# A helical minibinder against a DUF6362 protein

The target was a DUF6362 domain-containing protein from Acetobacteraceae. Its site spanned several helices and loops, combining leucine- and proline-rich surfaces with a number of arginines.

Target sequence: MTTPQPTAWPQKTQRRAAAGRPDASPEAQALIACLEEAGATLLSLPPTGFSPHLRTTALPVLREAAESYGWSLTELRAPMPSAARISRMDKAMGYLALIPQDRYLLRRIVGCRALVHPIHGRHLFSWRRLGEALGADHKAVQRWHADGIRIILDGLRRQAAGID

The starting binder had 88 residues and three helices: QHPYGWELGIFLLILLFPREARRRGEARIEEEGEESEEDAEERRELEEDIAFIERRIAEFRAHGVRIDREASRRFAQYLFGEDVEPLQ

In silico complex, binder last:
Amino acid sequence: MTTPQPTAWPQKTQRRAAAGRPDASPEAQALIACLEEAGATLLSLPPTGFSPHLRTTALPVLREAAESYGWSLTELRAPMPSAARISRMDKAMGYLALIPQDRYLLRRIVGCRALVHPIHGRHLFSWRRLGEALGADHKAVQRWHADGIRIILDGLRRQAAGID
Amino acid sequence: QHPYGWELGIFLLILLFPREARRRGEARIEEEGEESEEDAEERRELEEDIAFIERRIAEFRAHGVRIDREASRRFAQYLFGEDVEPLQ
Repeated sequence: MTTPQPTAWPQKTQRRAAAGRPDASPEAQALIACLEEAGATLLSLPPTGFSPHLRTTALPVLREAAESYGWSLTELRAPMPSAARISRMDKAMGYLALIPQDRYLLRRIVGCRALVHPIHGRHLFSWRRLGEALGADHKAVQRWHADGIRIILDGLRRQAAGID
Repeated sequence: QHPYGWELGIFLLILLFPREARRRGEARIEEEGEESEEDAEERRELEEDIAFIERRIAEFRAHGVRIDREASRRFAQYLFGEDVEPLQ
């Protein structure tokens, strides 16, 4: 006989469980937030690298693209990332390398999950979408994600210990 | 320093995923003949995500960014693992 299911269901509208699970350690939650900031920054990068503004010669092409897709430029305004945010993004992208290359599934899950829409705050890869893409149950994907986060944390702790 | 081509290539690779999800959702609706309310919300979110990514691609192309498909594949393998297929 299996154990009974919990009587309370998680409330998605009241929790940010998709961004950081409530059972994750404070260190894991901080790392996840750092990776998500990096993913949102990646999606916000200007075409010429760090730049405080687009040049006016680009505006006619952007207007044409917006008209082709039925968008307005105001609907697509992502915040321009600061130099500090870009530096943090570069550092955080390096964290994925702490996951061994032969654990490529974990790298894929952690990397994809970090991609957060910079305007709407929605993950581009929901647990459902990610599970469908991988042919896996979404609960297993969440567990694999947690495993990848743990591996990164262990690697960061080793680096800190090696700086004695 | 990031090569210009890797950003465009990453956006193109990211775009493959919601496009495949759209294709699967369309096939499911044709098979079942109806779309649930939950599936309709997911489809709307997919369309928004696709539109956002396509706009980013258009912006990069408007600035003359050229794709380096090999560099994009290597970068995607480094970030996302080796079982990600590159764009055609």

All structures and binding outcomes here were predicted by computer, not measured. Each candidate was made by mutating the current lead, initially the starting binder, and was compared with it.

## Around the target's arginines

Mutating aspartate 49 to tyrosine gave a predicted loss. From helix 2, the aspartate had formed salt bridges with target Arg122 and Arg129, which a neutral ring cannot do. The candidate could not be placed reliably on the target, so blaming the missing charge was an inference.

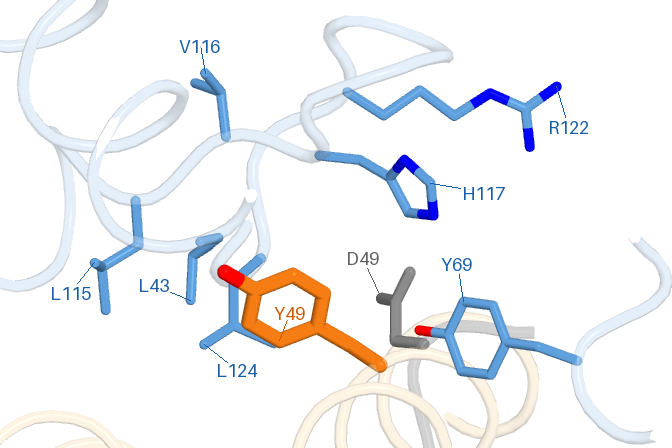
Aspartate 49 to tyrosine, with the old side chain gray, the new one orange, and target residues including His117, Arg122 and Leu124 blue. Each close-up shows one of several predicted models, with close polar atoms joined by dashes; the text counts only contacts that most of the models share.

Changing phenylalanine 80 to histidine, in helix 3, also brought a predicted loss. Phe80 had rested against target Arg108 and Cys112. A more polar ring may have suited that spot less well, although there was no dependable model of the complex to show it.

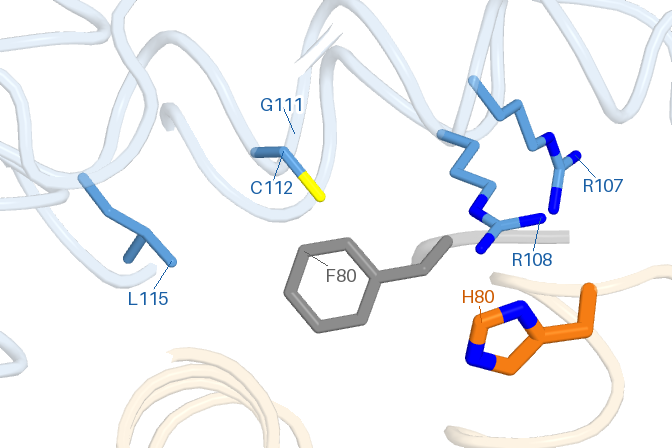
Phenylalanine 80 to histidine, overlaid on the earlier pose near target Arg108 and Cys112.

Pairing histidine 63 to alanine with phenylalanine 80 to leucine left predicted binding about level, and neither was kept. In helix 2, His63 had packed against target Pro47, which alanine only grazed. Leu80 traded the ring's packing for a hydrogen bond from its backbone to target Arg108. In this pairing, at least, another nonpolar residue could stand in for Phe80.

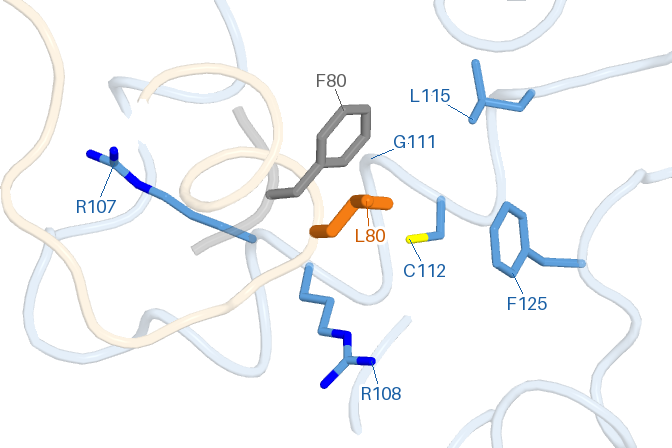
Phenylalanine 80 to leucine beside target Arg108, Cys112 and Leu115.

## The target's Leu45 loop and Met93

With glutamate 7 to valine came a large predicted gain, and this candidate became the current lead. The helix 1 glutamate had made no lasting contact, whereas valine packed against target Leu45, probably a better neighbor for a hydrocarbon than for a charge. Elsewhere, binder Tyr4 gained a hydrogen bond to the backbone of target Thr48, the binder's Glu45 backbone gained one to target Arg122, and binder Phe80 reached target Leu115.

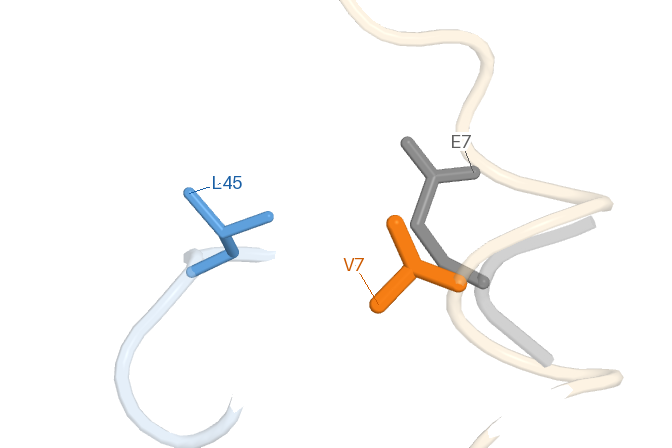
Glutamate 7 to valine next to target Leu45.

Tyrosine 4 to valine, together with phenylalanine 60 to methionine, produced a large predicted loss. In the binder's opening loop, valine gave up the tyrosine's packing and hydrogen bond with target Thr48. In helix 2, methionine kept target Pro47 but lost Pro46, and the binder's Glu45 backbone bond also disappeared. Either missing ring could have been responsible.

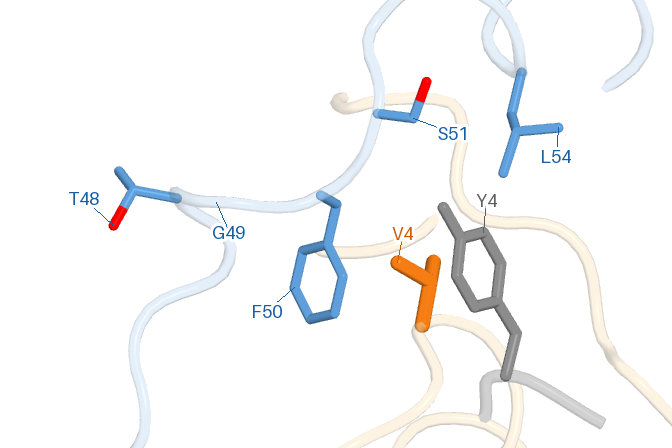
Tyrosine 4 to valine near target Thr48, Gly49 and Phe50.

Combining glycine 25 to leucine with phenylalanine 75 to tyrosine yielded a predicted gain, and both were carried forward. Position 25 had no persistent target contact before or after, and both rings at position 75, in helix 3, lay against target Met93. Binder Tyr4 lost its hydrogen bond but reached target Leu45, while binder Phe11 added target Leu42. Leucine may have steadied helix 1, as it favors helices more than glycine does, but neither mutation was tested alone.

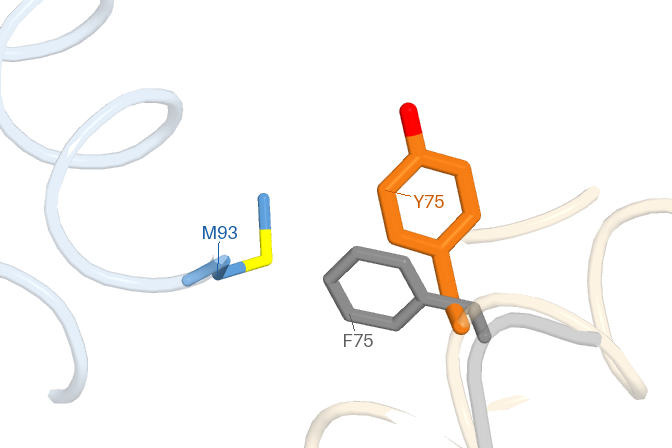
Phenylalanine 75 to tyrosine beside target Met93.

## Helix 2 along target Leu43, His117 and Pro47

A large predicted loss followed the mutation of phenylalanine 52 to histidine. The phenyl ring had spanned target Leu43, His117 and Pro118. Histidine held the latter two but let go of Leu43, suggesting that a smaller, more polar ring could not bridge these separate stretches of the target.

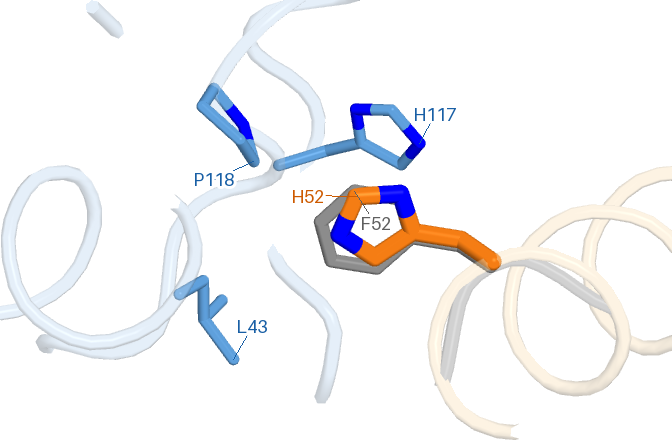
Phenylalanine 52 to histidine among target Leu43, His117 and Pro118, with the old binder overlaid on the new pose.

Taking phenylalanine 52 to valine likewise caused a large predicted loss. Valine retained only target His117, so nonpolar character without reach seemed insufficient. Binder Tyr4 also left target Leu45, and a new hydrogen bond between binder Glu48 and target His120 evidently did not compensate.

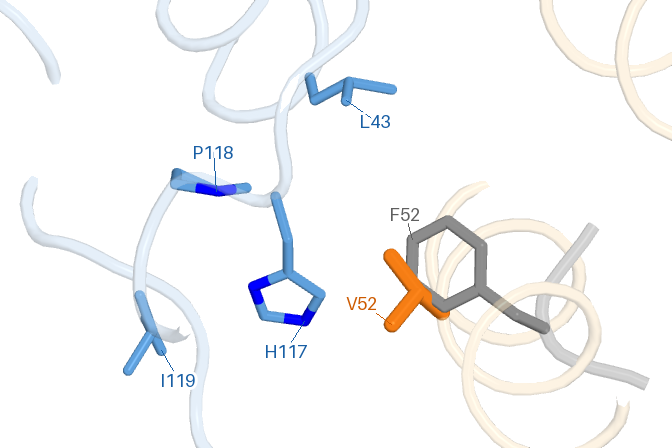
Phenylalanine 52 to valine with target Leu43, His117 and Pro118.

Glutamate 59 to glutamine made no appreciable predicted difference and was not adopted. Glutamate had only brushed target Pro47, and glutamine did little more, skimming target Pro47 and Glu75. The charge at this peripheral position appeared to matter little.

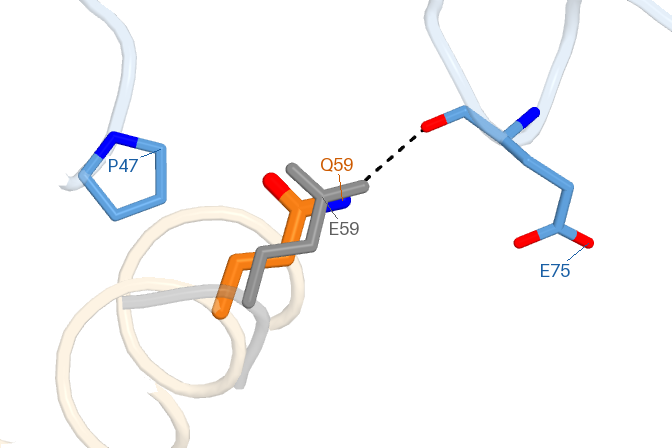
Glutamate 59 to glutamine near target Pro47 and Glu75.

For isoleucine 53 to tyrosine, the predicted loss was large. Isoleucine had scarcely reached target Leu124, while tyrosine packed against both it and target Leu43. Binder Phe11, however, lost target Leu42. The bulky ring may have crowded its neighbors or buried its hydroxyl, but the contacts alone did not explain so steep a drop.

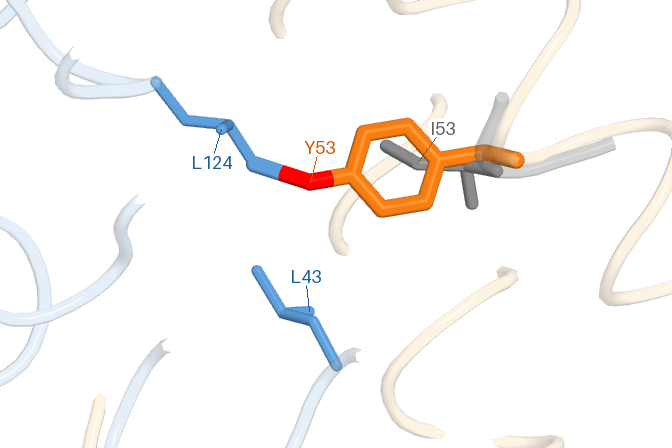
Isoleucine 53 to tyrosine beside target Leu43 and Leu124.

The candidate carrying leucine 46 to tryptophan and arginine 56 to phenylalanine showed a large predicted loss. Leu46 had leaned on target Arg129, and Arg56 had hydrogen-bonded to the backbone of target Leu43 and Leu45. A phenyl ring cannot make those bonds, and tryptophan needs more room than leucine. With no trustworthy placement of this double mutant, both explanations remained open.

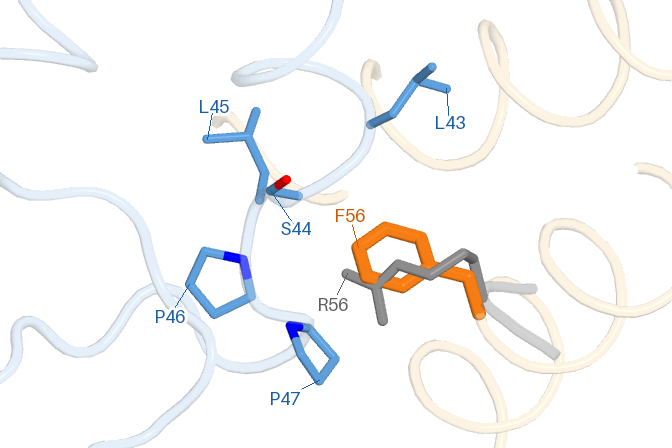
Arginine 56 to phenylalanine, overlaid on the earlier pose near target Leu43, Ser44 and Leu45.

Glutamate 45 to phenylalanine plus phenylalanine 52 to glycine also ended in a large predicted loss. Position 45 still packed against target Arg122, but glycine retained none of Phe52's contacts. Binder Arg56 lost its bond to target Leu43, although binder Glu59 found a salt bridge with target Arg77. The earlier single mutations made removal of Phe52 the likely cause, leaving the effect of Phe45 unknown.

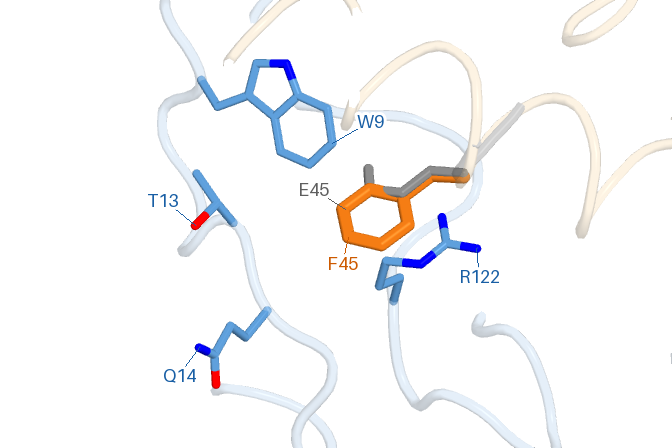
Glutamate 45 to phenylalanine near target Trp9 and Arg122, with the old binder overlaid on the new pose.

## The target's Met93 helix

Mutating tyrosine 78 to leucine delivered a predicted gain, making this candidate the current lead. From helix 3, tyrosine had packed against target Ala97 alone, whereas leucine engaged target Met93, Leu96 and Ala97. The smaller, branched side chain presumably fitted this nonpolar patch more closely than a flat ring with a polar tip.

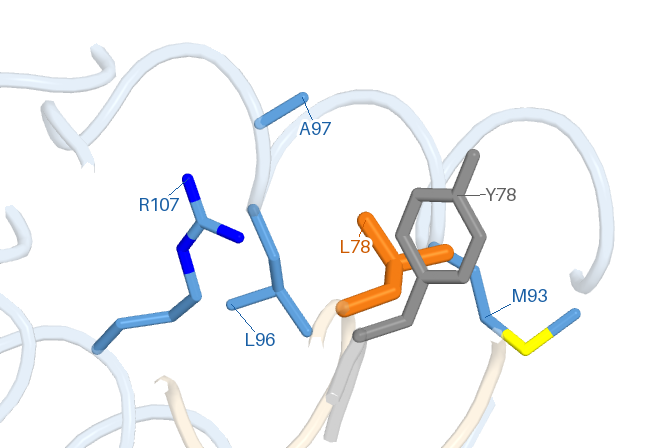
Tyrosine 78 to leucine among target Met93, Leu96 and Ala97.

## The loops around target Pro47 and Pro118

On its own, histidine 63 to alanine was essentially neutral in the prediction, so histidine stayed. Both residues packed against target Pro47 this time. As the earlier pairing had hinted, the imidazole ring seemed to add little.

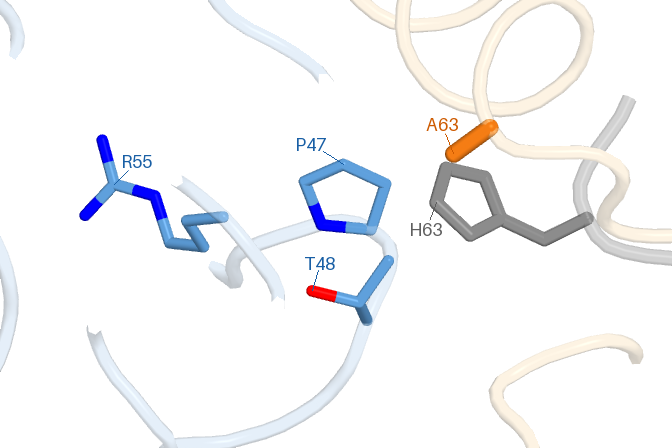
Histidine 63 to alanine near target Pro47 and Thr48.

Tyrosine 4 to phenylalanine with phenylalanine 60 to serine led to a large predicted loss. The ring at position 4 moved from target Leu45 and Pro46 to Thr48 and Gly49. Phe60 had covered target Pro46 and Pro47, but serine hardly reached Pro47, and binder Phe11 lost target Leu42. Aromatic rings stack well on prolines, making Phe60 a plausible contributor, though it was never changed without Tyr4.

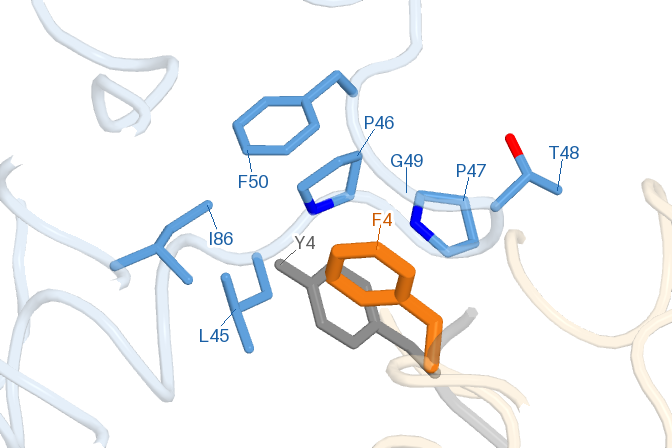
Tyrosine 4 to phenylalanine along the target loop from Leu45 to Phe50.

Changing phenylalanine 52 to isoleucine resulted in a large predicted loss. Like valine, isoleucine held target His117 while missing Leu43 and Pro118. This supported the view that the position needed the breadth of the phenyl ring as well as its hydrophobicity.

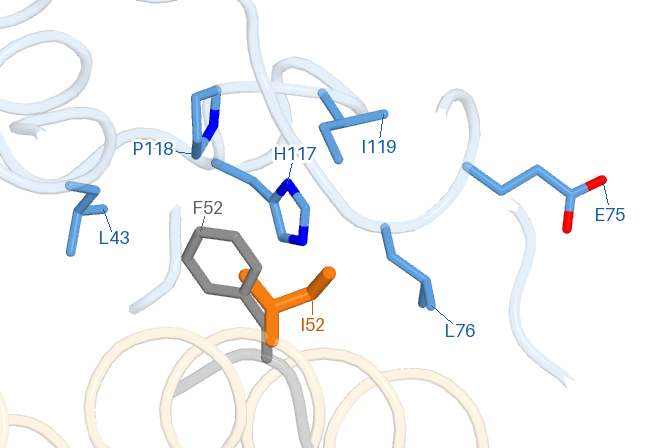
Phenylalanine 52 to isoleucine with target Leu43, His117 and Pro118.

## The interface as a whole

The best design carried glutamate 7 to valine, glycine 25 to leucine, phenylalanine 75 to tyrosine and tyrosine 78 to leucine. It showed a large predicted gain over the start, with a confidently modelled interface.

Final sequence: QHPYGWVLGIFLLILLFPREARRRLEARIEEEGEESEEDAEERRELEEDIAFIERRIAEFRAHGVRIDREASRRYAQLLFGEDVEPLQ

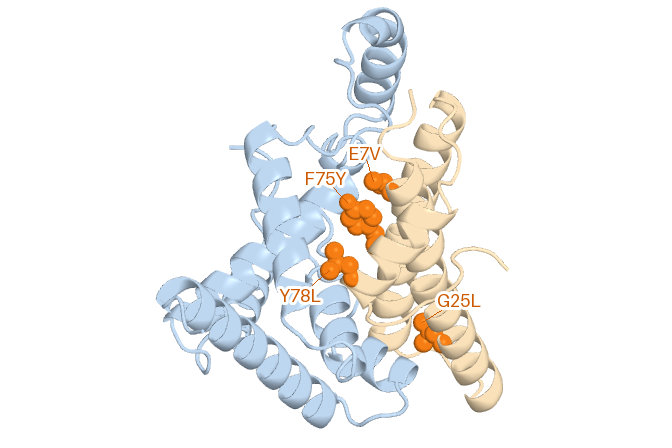
The final complex, with the target pale blue, the binder pale orange, and side chains that differ from the start as orange spheres.

The predictions favored nonpolar side chains matched in shape to each patch: valine at binder position 7 against target Leu45, leucine at 78 against target Met93, Leu96 and Ala97, and phenylalanine at 52 across target Leu43, His117 and Pro118. They also favored aspartate at 49, facing target Arg122 and Arg129, and a nonpolar residue at 80. Paired mutations gave less direct support for keeping binder Tyr4 and Phe60 on the target's proline loop, along with binder Leu46 and the backbone-binding Arg56.

Binder positions 59 and 63 tolerated the changes tried. On these predictions, the things to avoid were shrinking Phe52, replacing Asp49 or Ile53 with a bulky tyrosine, putting histidine at 80, and leaving a glutamate at 7.